# Substitutions in a minibinder against a Flavobacteriaceae acetyltransferase

The target is an acetyltransferase (GNAT) domain-containing protein from Flavobacteriaceae.

Target sequence: MAITIIPYEPIHSKAFHDLNVEWLKKYFYVEEKDKELLNDCENTILKKDGHIFFAKYEGKIVGCFSFLKINASTFELGKMAVSEKYQGLRIGQELLKFAIAFGKESNWDKIILYSSTKLPHALYLYEKYNFEIVPLEKDLPYERSDIKMELQLK

Starting binder sequence: MSEEEAVANALFWKIYQESRKKNPELQEWLARLLEKLEFGSPEDYIEALREAVDGNNDFSDDLRDILESLSDSSNEETSEDIRELAREILGE

In silico complex, binder last:
């Protein structure tokens, strides 16, 4: 079994949308910020110097994540979704490992993310890879988020 | 996920965070339960917590202490739903 990580191509826009909507409907709900990013990821993410990557397993796209540029050296990890059919294969861990390596190779200073105390497995995974909890801002991008984490890359 | 599942998940995370300060054996035991969350439901780990509270594990007293702290009505960092579930696990 081999998981490979590939960058976004326009043929993948539906997969990015569908993986995230599946995940959001299972755990939470779709918010307006989600719609902005998922309905037009080329303009809202890629043209703003963001990135999108996918996990492939047995020829199928089974997971994804994105980076939003916050500034020249800080990027927000988000839209981390793994197909329910392929849970238990550690796809989320492989995506996170790749994301951290990509940030280091890109010479970024840090990665930030927003998550929820309602997702203890995700929070445990981030902590396992040395993300630390930091104070929340007043204006959160998502109503569902109640925790912010950061990883210093330098 | 249901509201009940969300409360259980949030309580579990708070217990895990507190265990890091309290007891390495407890922290390790909780980490193993978190590894299983991809394959189980919140009900499974809530049942495990109940059994551990009533058991004779070396960490059972520390787990009970954490749950008592999280269930305290003066604890401003926990919601009433979380406090109620913590009390239920303690058998109160």
């Amino acid at each position: 079994m081999a998981i490979t990580i590939i960058p976004y191509e326009p043929i993948h826009s539906k997969a990015f949308h569908d993986l995230n909507v599946e995940w959001l409907k299972k755990y939470f709900y779709v918010e307006e910020k989600d719609k902005e990013l998922l309905n037009d990821c080329e303009n809202t993410i890629l043209k703003k110097d963001g990135h999108i990557f996918f996990a492939k397993y047995e020829g199928k796209i089974v997971g994804c994540f994105s980076f939003l540029k916050i500034n020249a050296s800080t990027f927000e990890l988000g839209k981390m979704a793994v197909s329910e059919k392929y849970q238990g294969l550690r796809i989320g861990q492989e995506l996170l490992k790749f994301a951290i390596a990509f940030g280091k190779e890109s010479n970024w200073d840090k990665i930030i993310l927003y998550s929820s105390t309602k997702l203890p497995h995700a929070l445990y995974l981030y902590e396992k890879y040395n993300f630390e909890i930091v104070p929340l801002e007043k204006d959160l991008p998502y109503e569902r988020s109640d925790i912010k984490m950061e990883l210093q890359l330098k | 996920m249901s509201e009940e599942e969300a409360v259980a998940n949030a309580l579990f995370w708070k217990i895990y965070q507190e265990s890091r300060k309290k007891n390495p054996e407890l922290q390790e035991w909780l980490a193993r339960l978190l590894e299983k969350l991809e394959f189980g439901s919140p009900e499974d780990y809530i049942e495990a917590l109940r059994e551990a509270v009533d058991g004779n594990n070396d960490f059972s007293d520390d787990l009970r202490d954490i749950l008592e702290s999280l269930s305290d009505s003066s604890n401003e960092e926990t919601s009433e739903d979380i406090r109620e579930l913590a009390r239920e696990i303690l058998g109160e």

All structures and outcomes here are computed predictions, and none has been tested in the laboratory.

## Round 1: A6I

The substitution A6I is made in the starting design, which serves as the incumbent, and the predicted effect is negative. In the binder's first helix, A6 rests against target K118, and the larger, branched isoleucine keeps that contact without finding another. Nearby, binder M1 loses its packing against target F28. The added bulk may be displacing the binder's N-terminus. The incumbent keeps A6.

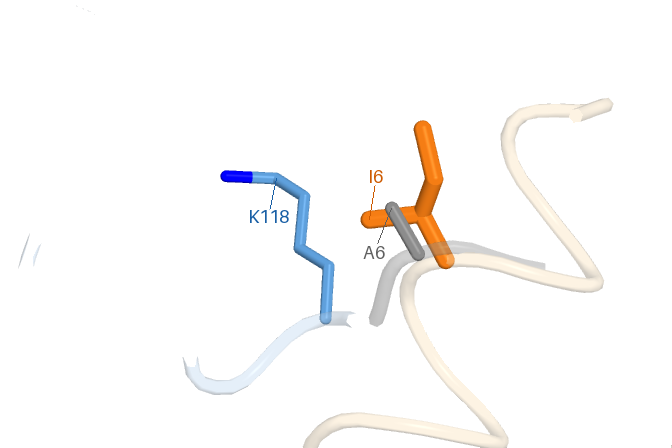
A6I beside target K118, with the old side chain in gray, the new one in orange and target residues in blue. Throughout, dashed lines are the polar contacts of just the one model drawn; some don't hold up in repeat predictions, and the text doesn't count them.

## Round 2: L34A

With L34A, in the binder's second helix, the modelled interface deteriorates sharply. L34 lies against target P120 and Y124, while its backbone forms a hydrogen bond with target H121. The alanine variant cannot be placed reliably on the target, so there are no new contacts to compare.

Alanine retains the backbone groups but gives up most of the nonpolar side chain. This suggests that covering the proline and tyrosine rings is important to holding the binder in position. L34 stays.

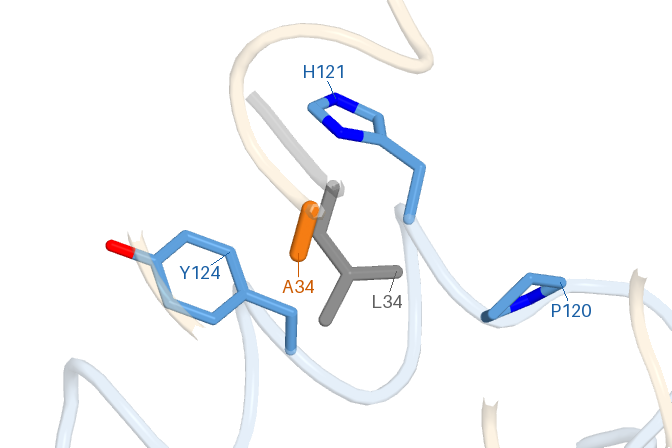
L34A with target P120, H121 and Y124.

## Round 3: Y16F

Y16F leaves the prediction essentially unchanged. From the first helix, binder Y16 packs against target Y124 and makes a hydrogen bond to target E127. Phenylalanine lacks the hydroxyl and loses that bond, but its ring still meets Y124. The hydrogen bond therefore appears dispensable as long as the aromatic packing remains. With no advantage to the substitution, the incumbent keeps Y16.

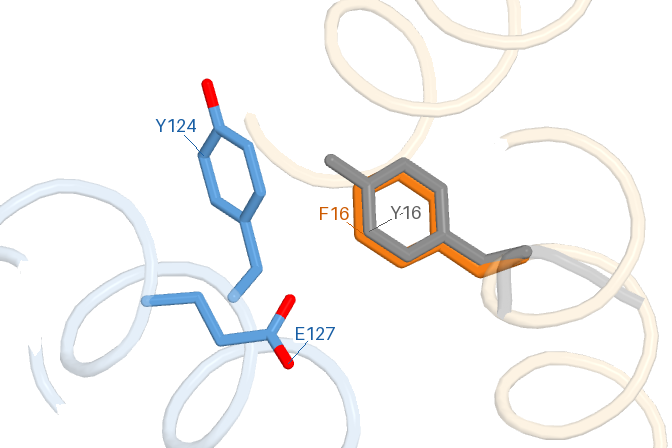
Y16F with target Y124 and E127.

## Round 4: E35L

E35L, in the second helix, brings a predicted loss. Binder E35 forms a salt bridge with target R90, and it both packs against and hydrogen bonds to target Y124. Leucine preserves only the packing. Its hydrocarbon side chain can neither pair with a positive charge nor accept a hydrogen bond, and the missing polar interactions are the likely cost. The substitution is dropped.

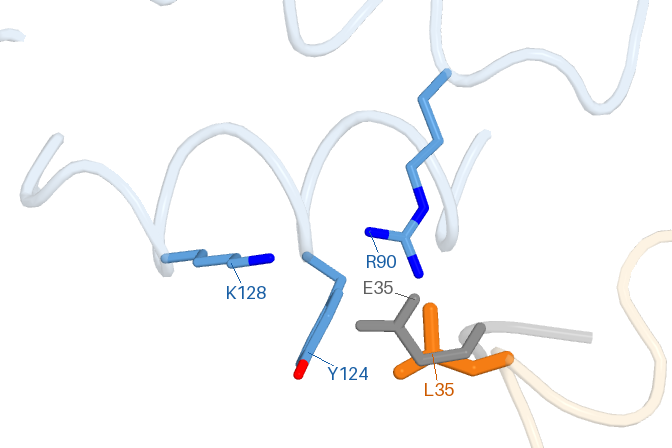
E35L with target R90, Y124 and K128.

## Round 5: E35Y

The predicted effect of E35Y is negative. Tyrosine at this binder position only grazes target R90, and the glutamate's salt bridge and its interactions with target Y124 are gone. An aromatic ring can in principle stack on an arginine or another tyrosine, but this one makes little use of either. It seems a poor replacement for a flexible, charged side chain, and E35 is retained.

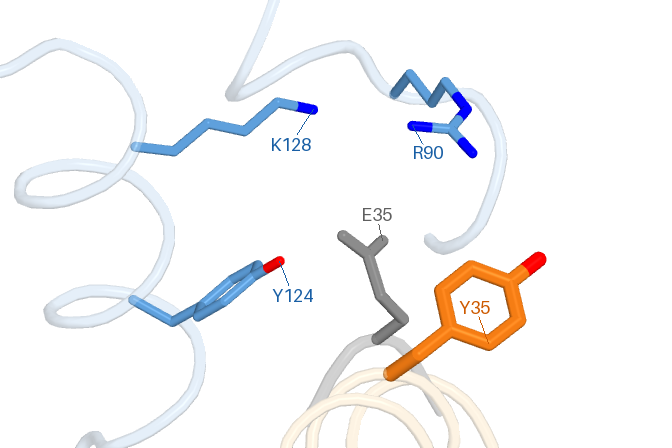
E35Y with target R90, Y124 and K128.

## Round 6: E35R

Reversing the charge with E35R makes the modelled interface deteriorate. The binder's new arginine reproduces both the hydrogen bond and the packing with target Y124, but it cannot form the salt bridge with target R90.

Leucine, tyrosine and arginine differ in how much contact with Y124 they keep, yet each loses the salt bridge and each fares worse than glutamate. The simplest inference is that this position needs a negative charge to complement the basic surface opposite. The incumbent is unchanged.

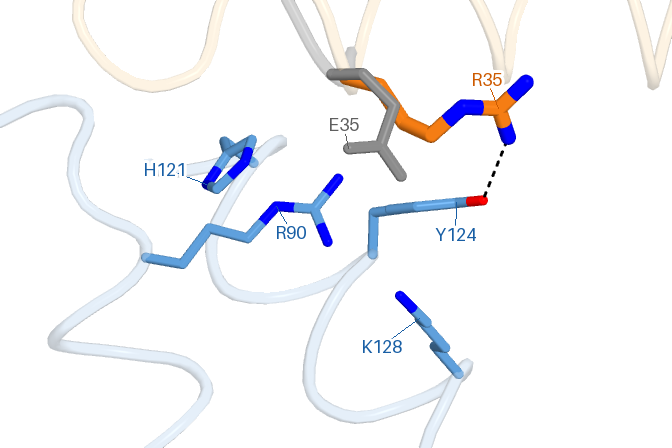
E35R with target R90, H121, Y124 and K128.

## Round 7: L34H

L34H produces a large predicted loss. As with alanine, no trustworthy binding arrangement emerges, so the histidine cannot be assigned contacts in place of the leucine's with target P120, H121 and Y124.

Histidine is roughly as large as leucine but is flat and polar. Read together, the two substitutions suggest that this binder position needs both sufficient volume and a suitably shaped nonpolar surface. Leucine remains in the incumbent.

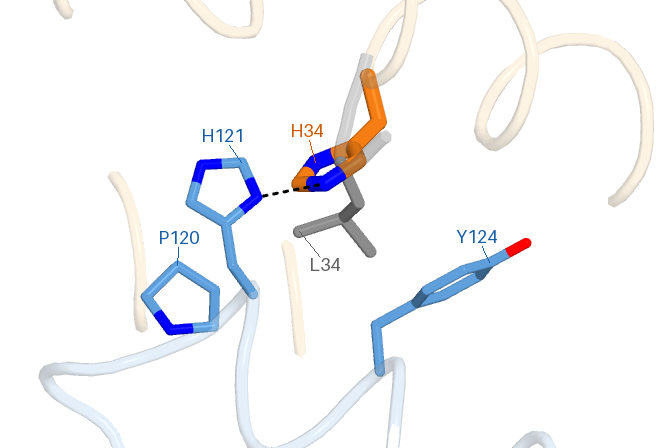
L34H with target P120, H121 and Y124.

## Round 8: A10F

A10F, in the first helix, gives neither a clear predicted gain nor a loss. Binder A10 lies at the very limit of contact with target T117 and K118. Phenylalanine reaches far enough to pack against T117, and binder M1 picks up a backbone-to-backbone hydrogen bond with target Y27.

There is evidently room in the model for a large side chain here, but the added contacts do not translate into a better design. The substitution is not carried forward.

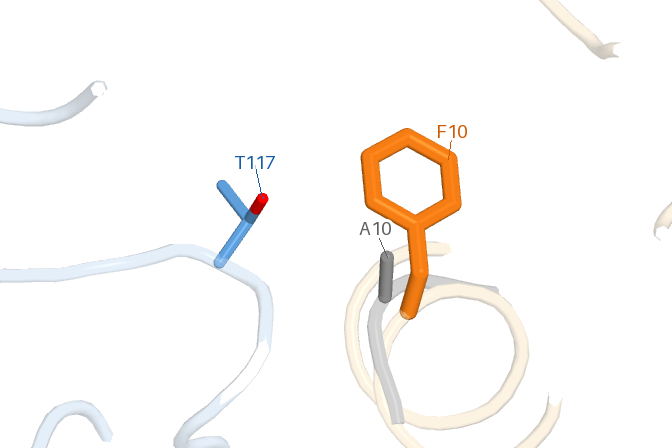
A10F beside target T117.

## Round 9: Y16H

For Y16H, the predicted effect is negative. Histidine keeps the hydrogen bond from this binder position to target E127, but its smaller ring no longer packs against target Y124.

This complements round 3, where phenylalanine keeps the packing and gives up the hydrogen bond at no apparent cost. The comparison points to contact with Y124 as the more valuable job of this residue. Y16 stays in place.

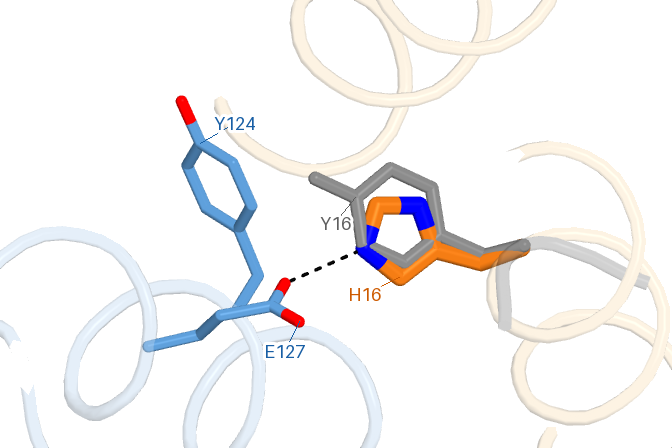
Y16H with target Y124 and E127.

## Round 10: N9Y

The modelled interface deteriorates with N9Y. Binder N9, in the first helix, makes a hydrogen bond to the backbone of target K118 and packs against K118 and P120. Tyrosine maintains the packing but loses the bond, and binder M1 also loses its contact with target F28.

Asparagine's short amide seems well placed to reach the target backbone, whereas tyrosine carries its hydroxyl much farther out. Either lost interaction could contribute to the result. N9 is kept.

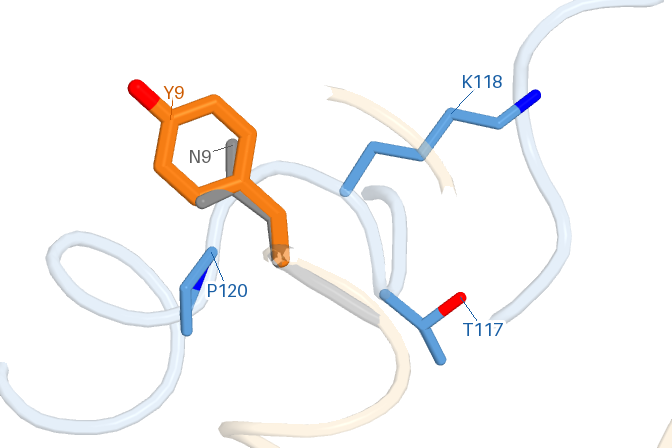
N9Y with target T117, K118 and P120.

## Round 11: N9L

N9L results in a predicted loss. Leucine is close to asparagine in size and shape and still packs against target K118 and P120, but it has no polar group to offer the K118 backbone.

This time the contacts of binder M1 are preserved, which makes the comparison cleaner. The missing hydrogen bond is common to both substitutions at position 9 and is the likeliest reason they fall short. The incumbent retains its asparagine.

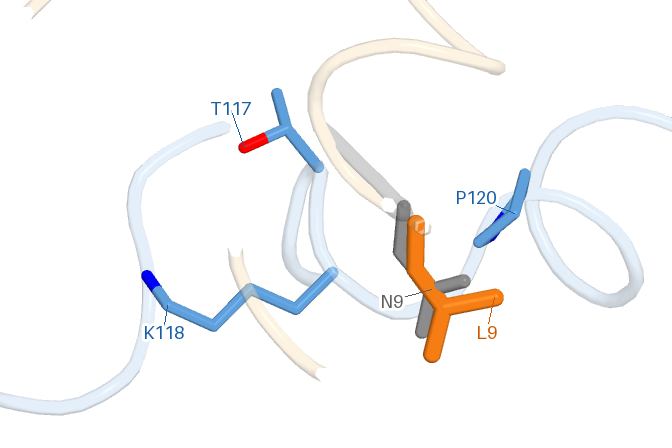
N9L with target T117, K118 and P120.

## Round 12: F39R

The predicted effect of F39R is neutral. Binder F39 sits in the loop after the second helix and rests on target G88. Arginine keeps that contact and extends to target Q87, without forming a hydrogen bond or salt bridge. That such different side chains perform alike suggests a tolerant position with no particular need for an aromatic ring. F39 remains, since nothing is gained by replacing it.

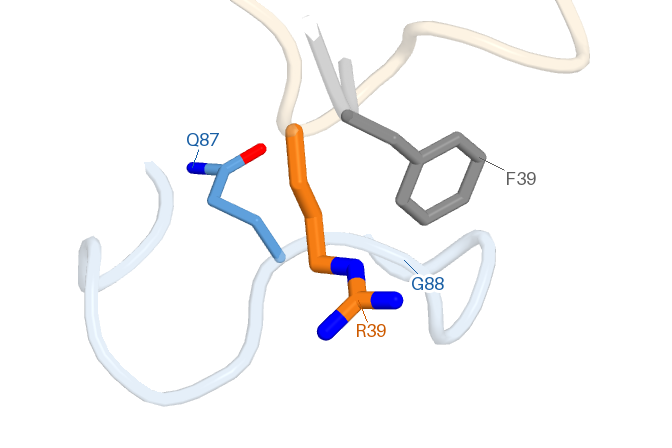
F39R with target Q87 and G88.

## Round 13: A6F

With A6F, the predicted effect is strongly negative. Where the binder's alanine touches only target K118, phenylalanine also reaches target Y27 and F28. Meanwhile binder M1 loses its packing against F28, just as it does with A6I.

Both enlargements disturb the same neighbouring contact, and the larger one costs more. A plausible reading is that bulk at position 6 crowds the site used by the N-terminus, outweighing any new aromatic packing. The incumbent keeps A6.

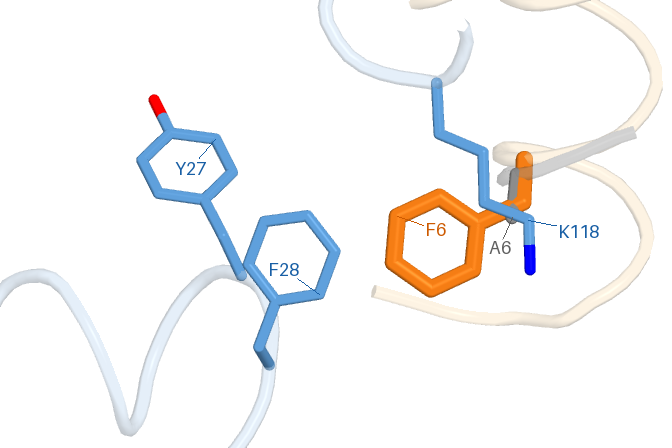
A6F with target Y27, F28 and K118.

## Round 14: R20K

R20K, in the first helix, yields a predicted gain. Binder R20 forms a salt bridge with target E127, and lysine forms one with the same partner, so the contacts do not explain the difference. Lysine's more compact charged group may fit the spacing better, though that is speculation. The R20K design becomes the incumbent.

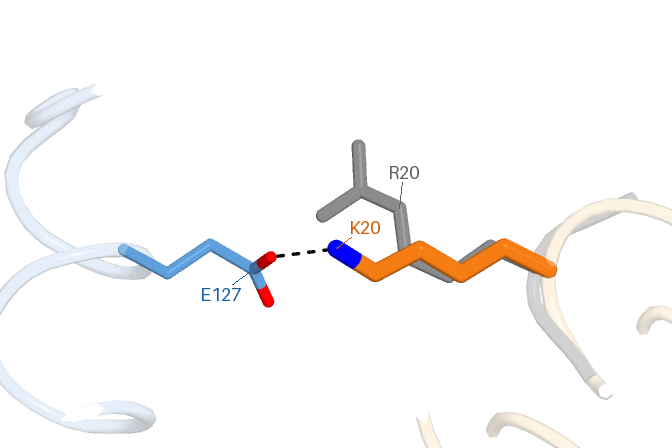
R20K beside target E127.

## Round 15: A10Q

When A10Q is added to the incumbent carrying K20, the modelled interface improves. Alanine at this binder position hardly reaches target T117 and K118, whereas glutamine packs against both and makes a hydrogen bond to T117.

Phenylalanine also reaches T117 in round 8, without benefit, so filling the space seems insufficient. Glutamine's flexible chain and terminal amide probably suit this polar loop better, although the two substitutions are tested with different residues at position 20. A10Q is carried forward.

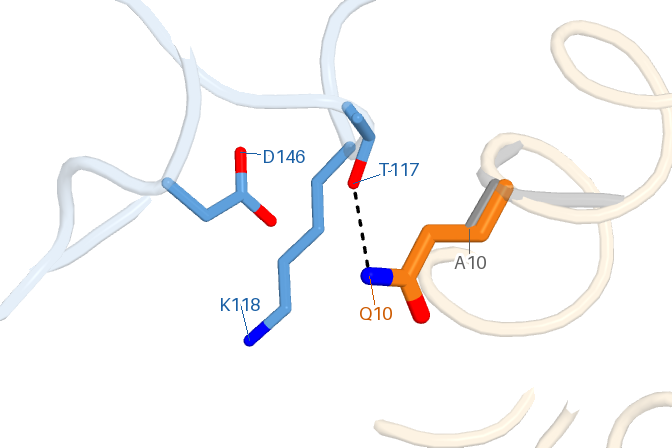
A10Q with target T117, K118 and D146.

## The resulting design

The best design combines R20K and A10Q. It shows a large predicted gain over the start, and its interface is modelled with confidence.

Final binder sequence: MSEEEAVANQLFWKIYQESKKKNPELQEWLARLLEKLEFGSPEDYIEALREAVDGNNDFSDDLRDILESLSDSSNEETSEDIRELAREILGE

Some unaltered binder residues also change their contacts. E35 now forms its salt bridge with target K128 instead of R90, E38 adds a hydrogen bond to target H121, and L37 drops out of the interface.

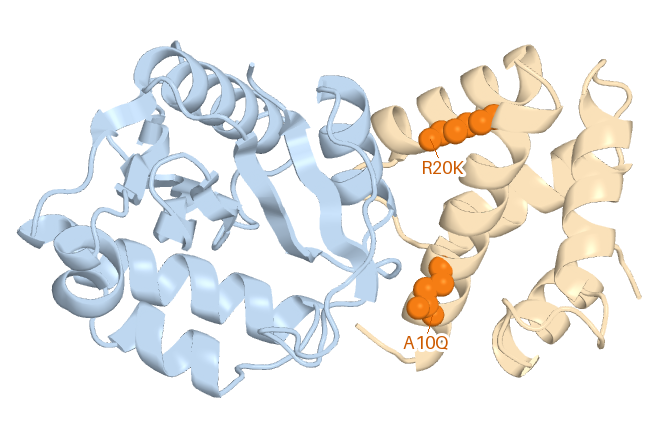
The final complex, with the target in pale blue, the binder in pale orange and the side chains that differ from the start as orange spheres.

## What this target wants from a binder

The predictions favor nonpolar packing on the target helix bearing P120, L123 and Y124. Binder L34 appears central, and shrinking it to alanine or exchanging it for histidine is heavily penalized. Position 16 does best with tyrosine or phenylalanine against Y124. Binder W13 and A31 also cover this surface, but neither is varied here.

Around that patch, the models prefer matched polar groups on the binder: asparagine at 9 for the backbone of target K118, and glutamine at 10 for target T117. Position 20 does better with lysine than arginine opposite target E127, while position 35 favors glutamate facing target R90 and K128. Binder position 39 accepts either phenylalanine or arginine.

The changes the predictions discourage are enlarging binder A6, which seems to unsettle M1, removing the negative charge at 35, and trading the hydrogen bond at 9 for packing alone. Larger side chains and extra contacts do not by themselves improve the modelled interface.